User: The target is a thioredoxin-dependent peroxiredoxin, and its site mixes exposed aromatic and aliphatic side chains with charged residues and loop backbone. How can a minibinder cover the greasy parts while giving the polar groups partners in place of water?

The target sequence is MTAETDSNTLSAGMPAPDFTLPTGDGRRITLSDLSGKPAVVYFYPKDDTGGCTRQASEFSAALPEFEALGVAVVGISPDTEESHAKFARKHGLTVALLADPDREAIEAYGVWAQKSMYGKTYIGVDRSTFLIGADGRLVRIWRKVKVPGHVAEVLEAARAL

The 73-residue starting binder is GPLSPAELKKRLREIENEFLKQMAELEDKIEEIEEEAERSGNFDEEAERQTYDRMFALNEKMRQRMLAVVLAQ

Predicted starting complex, target first:
């Protein structure tokens, strides 16, 4: 599903689309290998921009709390592995960042979006977060995410699992 | 020679990805304007409108470049 059609809308209860994507540090992560544990999968438009840096930094700072709950956290953008490695090194990020330059996961999750304002359109990655249960099904979806307060909200939702 | 369907799809995706950096930077400007409005009550409507206009122009440039690739097949 491309962002231009917007016909593949995920909702709670549906299986989370699987993916296998590389990190900047040479690992490959497959979502279905995390089965048996809850996961947070978040999507952001571009490494080393203001909002994306804040979001990744806040997830990294909260990572020990997610780990204490047994919840995996990964971030996905269309940037390359090399870009993710530089981004993580520059800002001291510990959250796993997955490279999706072919937009396989981005499109499967429906976050490559045609957006509208003032009767005109542009495209981009819709900042979104998906909370996935241990059974691999979507529990909660945040769309059009505003970064302030968001990571704390996701952590509270993960505690309620 | 002409691209296969899979190669064409990949090429169009690469073009879209090239525009993402500029688009994301403009979206950051929108967020900054909105955050300032929340913080101070000062909403710079003209700056927001101009920033969206740049995003629309960028999107149109991207679409024209993609169209050129399609028509070259």
């Amino acid at each position: 599903m491309t962002a231009e059609t917007d016909s593949n809308t995920l909702s709670a209860g549906m299986p989370a689309p699987d993916f296998t994507l590389p990190t900047g540090d040479g690992r490959r992560i497959t979502l279905s290998d995390l089965s048996g544990k809850p996961a947070v999968v978040y999507f952001y438009p571009k490494d080393d921009t203001g909002g994306c840096t804040r979001q990744a930094s806040e997830f990294s700072a909260a990572l020990p709390e997610f780990e204490a709950l047994g919840v995996a956290v990964v971030g996905i953008s269309p940037d390359t592995e090399e870009s993710h490695a530089k981004f993580a090194r520059k800002h001291g990020l510990t959250v796993a960042l997955l490279a999706d330059p072919d937009r396989e996961a981005i499109e499967a999750y429906g976050v490559w979006a045609q957006k509208s304002m003032y009767g005109k359109t542009y495209i981009g990655v819709d900042r979104s977060t998906f909370l996935i249960g241990a059974d691999g099904r979507l529990v909660r979806i945040w769309r059009k995410v505003k970064v302030p307060g968001h990571v704390a909200e996701v952590l509270e939702a993960a505690r309620a699992l | 020679g002409p691209l296969s369907p899979a190669e064409l799809k990949k090429r169009l995706r690469e073009i879209e990805n090239e525009f993402l950096k500029q688009m994301a930077e403009l979206e950051d400007k929108i967020e900054e304007i909105e955050e300032e409005a929340e913080r101070s009550g000062n909403f710079d409507e003209e700056a927001e409108r101009q920033t969206y206009d740049r995003m629309f122009a960028l999107n149109e440039k991207m679409r024209q470049r993609m169209l050129a690739v399609v028509l070259a097949q």

Expert: Two binder helices face the site. The first runs past target D102, W112, K46 and K146, while the second lies along target M117 to I123. Every structure and every shift in binding described here is computed, with no measurement to confirm it. Each variant is built on, and compared with, the best design so far, called the incumbent.

User: What happens with L20P and F56L?

Expert: The variant ranks far lower, so the starting design stays. In the incumbent, first-helix L20 rests against target P78 and W112, and second-helix F56 spans target M117, K120, T121 and Y122. The variant has no reliable modelled placement. Proline may disrupt the helix and leucine may cover less than the ring, but their effects cannot be separated.

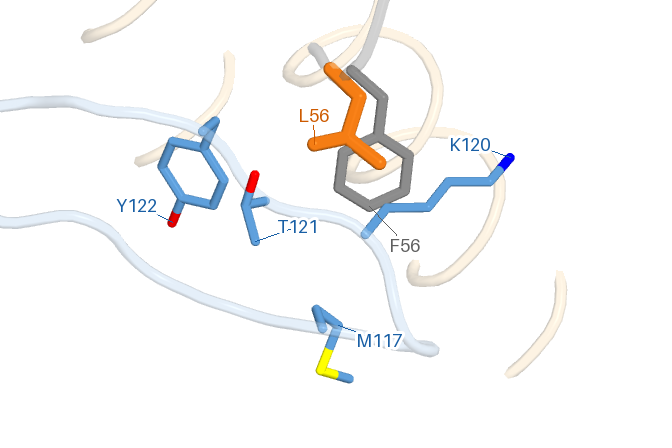
F56L is shown with the old side chain in gray, the new one in orange, and target M117, K120, T121 and Y122 in blue. In every panel, a dashed line is a polar contact in that particular model; the text counts only contacts that most of the models share.

User: And F56Y with N59L?

Expert: This pair is expected to hurt and is dropped. Binder N59, on the second helix, touches target Y122 and hydrogen-bonds to the target's I123 backbone. A leucine side chain cannot make that bond, while tyrosine at 56 adds a hydroxyl to accommodate. Either could matter, but the new pose is too uncertain to tell.

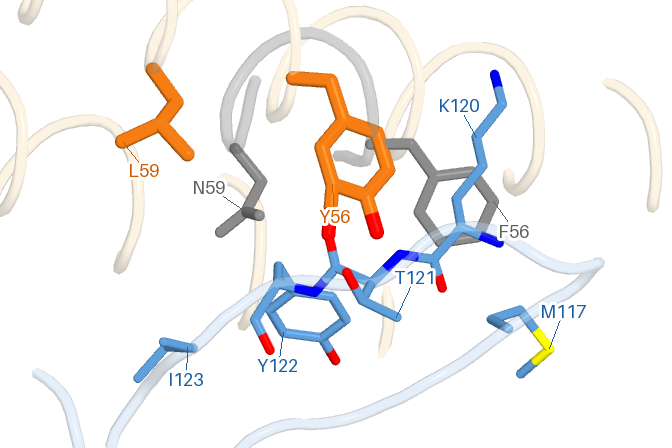
F56Y and N59L appear beside target M117 and K120 to I123.

User: What about M55I alone?

Expert: It ranks far higher and becomes the incumbent. This second-helix position touches target Y122 before and after, while binder M23 and M62 lose contact with target Y122 and I123, respectively. Isoleucine is branched and less flexible than methionine, but the contacts do not explain so large a gain.

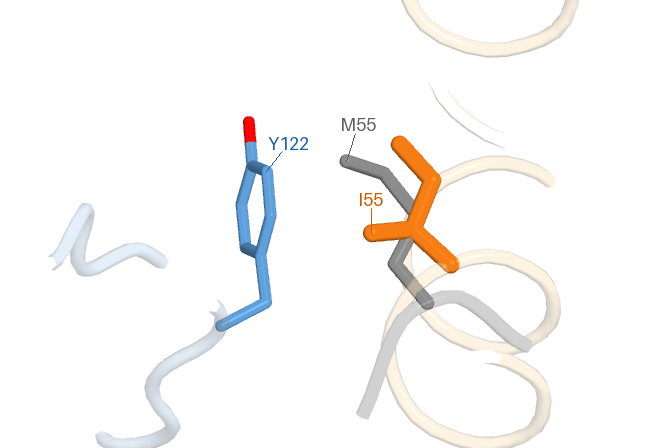
M55I is drawn with target Y122.

User: How do R13M and E34V fare?

Expert: They are predicted to be tolerated, with no gain, and are not kept. On the first helix, M13 still lies against target D102 and R103 but lacks arginine's salt bridge to D102. Position 34 trades a salt bridge with target K146 for contact with target M1. New contacts, including binder E31 against target K146, may compensate.

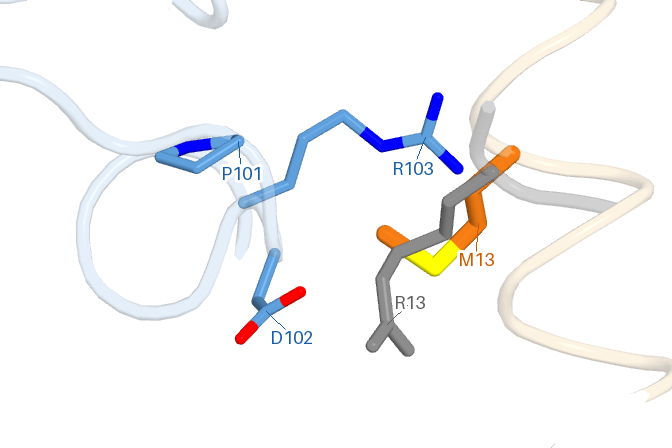
R13M is shown near target P101, D102 and R103.

User: What do D28V and I55L do?

Expert: They rank lower and are set aside. First-helix D28 hydrogen-bonds to the backbone of target G50 and G51, whereas valine only leans on target T49. Binder L55 still meets target Y122. Losing a carboxylate suited to backbone NH groups is a plausible cost, though leucine's shape may contribute.

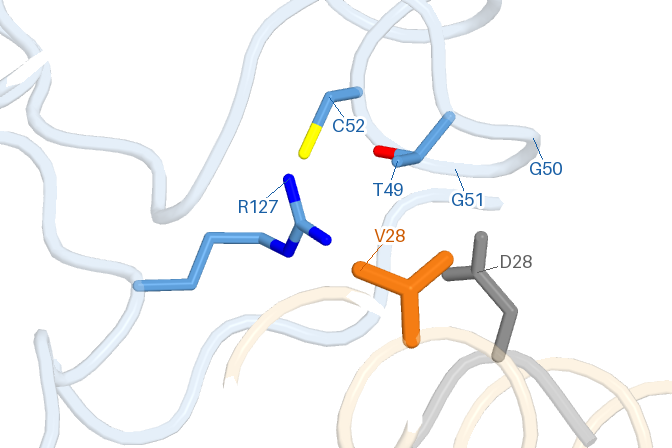
D28V appears with target T49 to C52 and R127.

User: And R13Y together with K21R?

Expert: The pair is expected to help, and both edits join the incumbent. Binder Y13 leaves target D102 and R103, lies against target T80 and P101, and hydrogen-bonds to the target's P78 backbone. Binder K9 takes over the D102 salt bridge. Further along the first helix, R21 stays against target K46, despite their like charges, and loses lysine's bond to the target's D48 backbone. A ring with a polar tip may suit its new surroundings, but this variant does not isolate it.

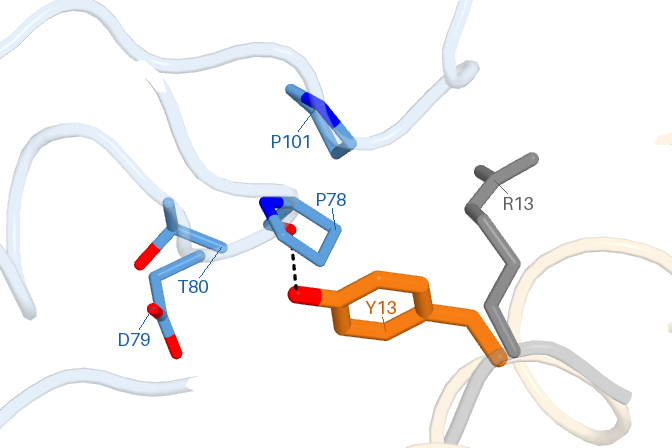
R13Y is shown with target P78, D79, T80 and P101, with the old binder laid onto the new pose.

User: What comes of N17D and E31D?

Expert: These first-helix edits are predicted to be advantageous and are carried forward. At 17, a hydrogen bond to target K46 becomes a salt bridge, although the negative target D79 is close. At 31, simple contact with target K146 also becomes a salt bridge. Pairing with the lysines probably helps, with each edit's share unknown.

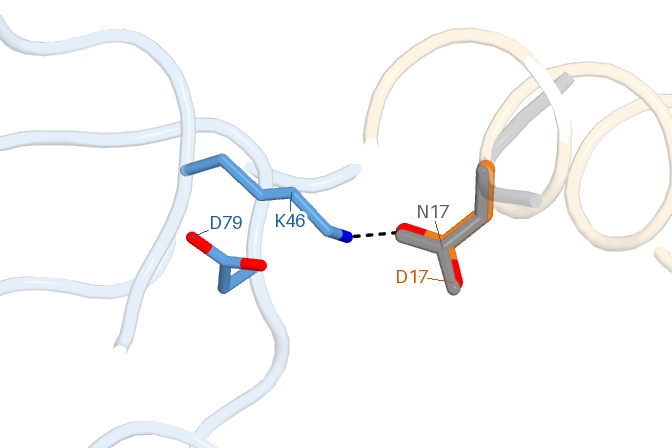
N17D is drawn with target K46 and D79.

User: How about Y13R and R49V?

Expert: The variant ranks lower, and the incumbent stands. Binder R13 bonds to the target's P101 backbone but gives up tyrosine's contacts with target P78 and T80 and approaches the positive target R103. Binder E16 also loses touch with target W112. Second-helix V49 retains arginine's contact with target Y118, so position 13 looks the likelier cause.

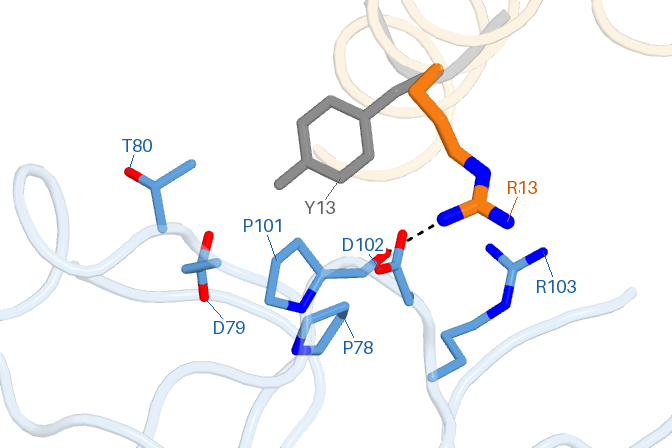
Y13R appears among target P78 to T80 and P101 to R103.

User: What is predicted for L20A with R21H?

Expert: They are expected to hurt, so neither stays. The small A20 touches target K46 instead of target W112. Binder H21 contacts target K46 and T49, and its backbone partner moves from target D47 to D48. Binder Y13 also shifts toward target D102 and R103. The contacts alone do not show which change costs most.

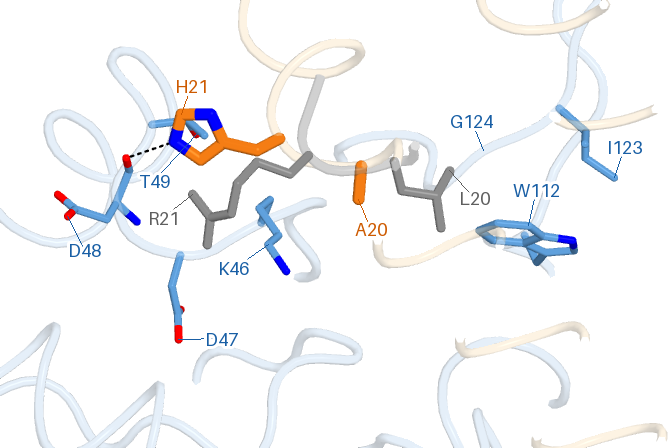
R21H and L20A are shown with target K46 to T49, W112, I123 and G124.

User: And E48R with I55M?

Expert: The ranking barely moves, leaving the incumbent in place. Second-helix R48 keeps glutamate's hydrogen bond to target Y118 and adds contact with target M117, while M55 still touches target Y122. Given isoleucine's earlier large advantage, R48 may offset the reversal, or position 55 may matter less in this background.

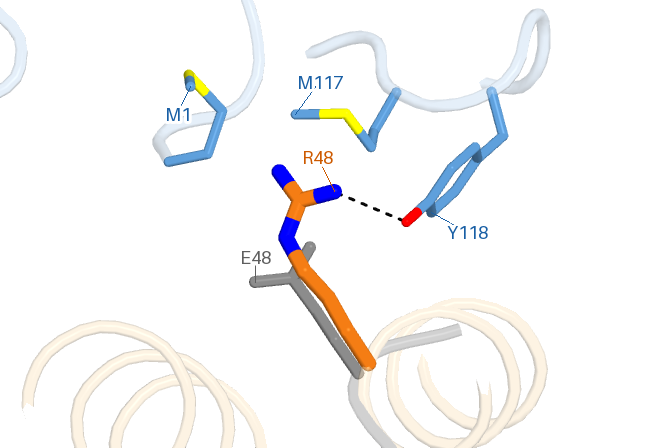
E48R is drawn near target M1, M117 and Y118.

User: What does Y13R do by itself?

Expert: It is predicted to be damaging, so Y13 stays. Arginine touches target P101 and bonds to its backbone, but the bond to target P78 and contact with target T80 disappear. Binder E16 again leaves target W112. This isolates a preference for tyrosine over arginine, probably because it engages both target loops.

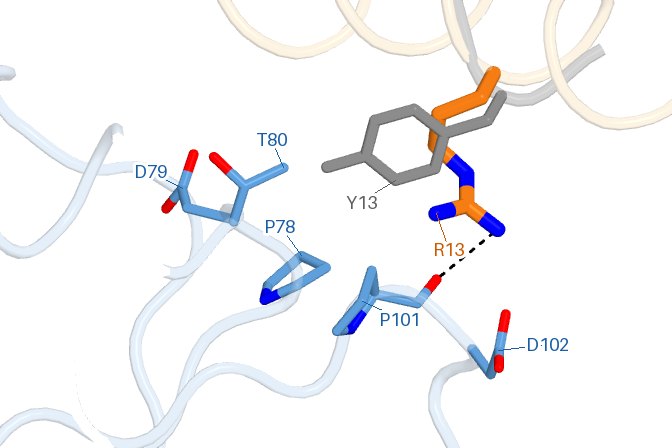
Y13R is shown beside target P78 to T80, P101 and D102.

User: How do E45I and I55V compare?

Expert: They rank about level with the incumbent and are not adopted. On the second helix, position 45 only grazes target Y118 with either side chain. Binder V55 preserves the contact with target Y122, suggesting that a smaller branched residue can serve.

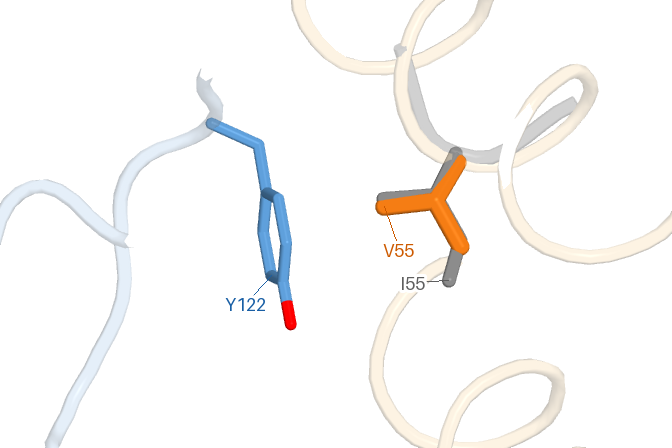
I55V appears with target Y122.

User: What about Y13R combined with I55Y?

Expert: This is expected to hurt badly and is discarded. No dependable pose emerges, so the new contacts are unknown. Y13R alone costs less, which suggests that tyrosine at 55 adds harm, perhaps by being too bulky where isoleucine meets target Y122.

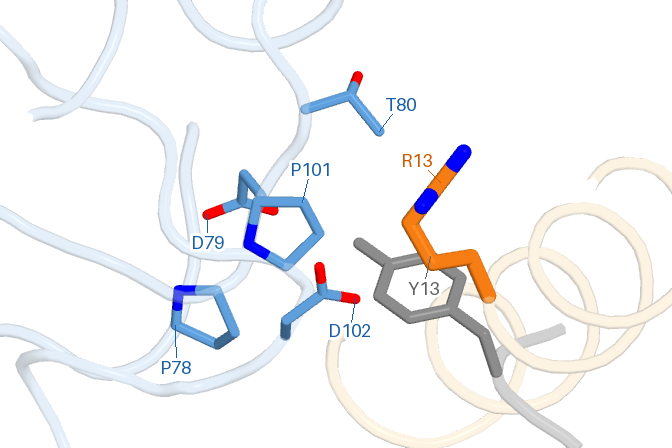
Y13R is drawn with target P78, D79, T80, P101 and D102.

User: And M23R with N59L?

Expert: The variant ranks far lower and is dropped. Both positions still touch target Y122, but L59 loses the bond to the target's I123 backbone, which first-helix R23 now makes. Binder K9 and Y13 also lose their polar links to target D102 and P78. Both variants containing N59L fall, hinting that asparagine matters, though a charge at 23 may also be costly.

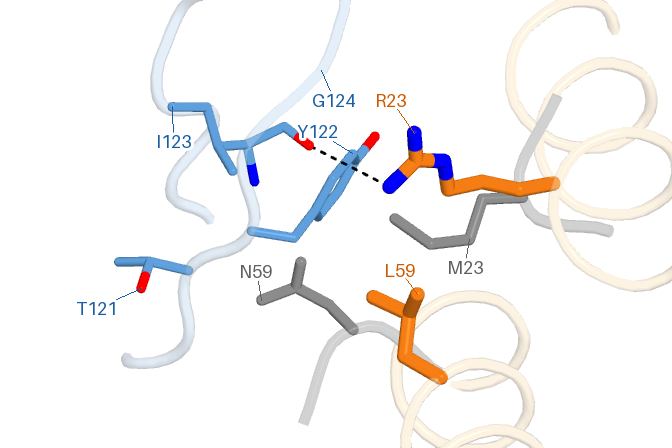
M23R and N59L are shown along target T121 to G124.

User: What follows from E16V and F43W?

Expert: They are predicted to be damaging, and the incumbent holds. First-helix V16 still touches target W112 but cannot form glutamate's salt bridge with target R103. In the binder's loop, F43 hardly reaches target Y118, while W43 contacts target M1. Binder E48 also loses its bond to target Y118. The missing charge pair is a plausible cause, though not isolated.

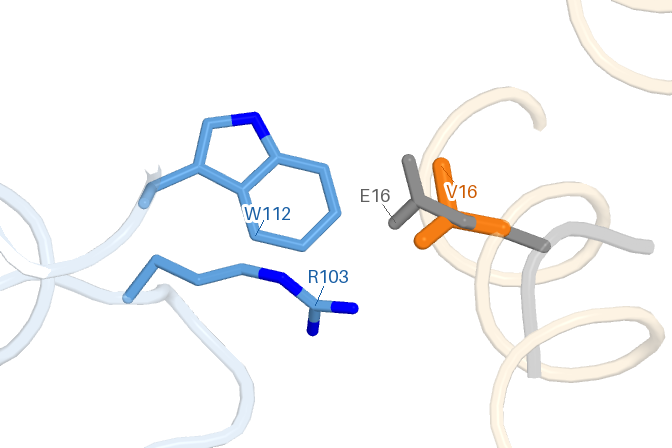
E16V appears beside target R103 and W112.

User: How does L20A fare with Q22E?

Expert: The pair is predicted to be tolerated but does not displace the incumbent. Binder A20 gives up target W112 and only brushes target K46, while first-helix position 22 has no lasting target contact either way. Binder Y13 shifts much as it does with L20A and R21H. That points toward histidine in the earlier loss, unless E22 compensates here.

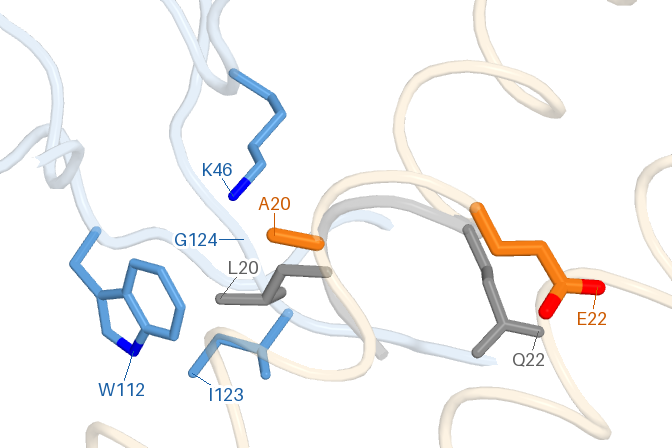
L20A and Q22E are drawn with target K46, W112, I123 and G124.

User: And K9N with Y52F?

Expert: They rank about the same and are not kept. First-helix N9 loses the salt bridge to target D102 and finds no stable partner. Second-helix F52 covers target M117, Y118 and Y122 just as tyrosine does. Neither that bridge nor the hydroxyl appears essential.

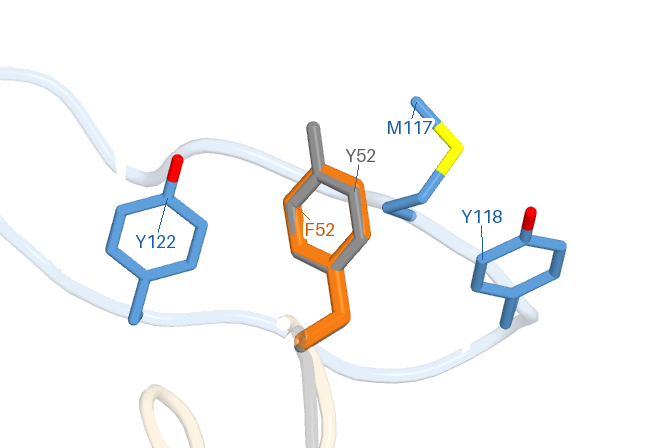
Y52F is shown against target M117, Y118 and Y122.

User: Which design is best overall?

Expert: The incumbent carrying R13Y, N17D, K21R, E31D and M55I ranks far higher than the start, with a confidently predicted interface. Its sequence is GPLSPAELKKRLYEIEDEFLRQMAELEDKIDEIEEEAERSGNFDEEAERQTYDRIFALNEKMRQRMLAVVLAQ

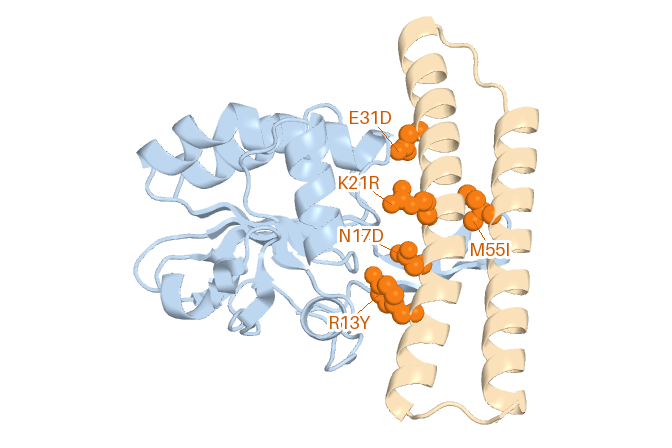
The whole final complex shows the target in pale blue, the binder in pale orange, and side chains that differ from the start as orange spheres.

User: What does this target want from a binder?

Expert: The predictions favor a hydrophobic patch around target Y122, with binder rings at 52 and 56, methionine at 23, and a compact residue such as isoleucine at 55. Beside it, binder N59 supplies a hydrogen bond to target backbone. At binder position 13, they favor tyrosine reaching the target's P78 and P101 loops.

Along the first helix, they favor acids: at 16 for target R103, 17 for target K46, 28 for the target's G50 and G51 backbone, and 31 for target K146. Only the preferences at 13 and 55 rest on single edits, so the others are less certain. Binder positions 9, 22, 34, 45 and 48 appear more permissive.

The predictions argue against returning arginine to 13 and, from paired edits, against proline at 20, arginine at 23, a bulky ring at 55, or nonpolar replacements at 16, 28 and 59.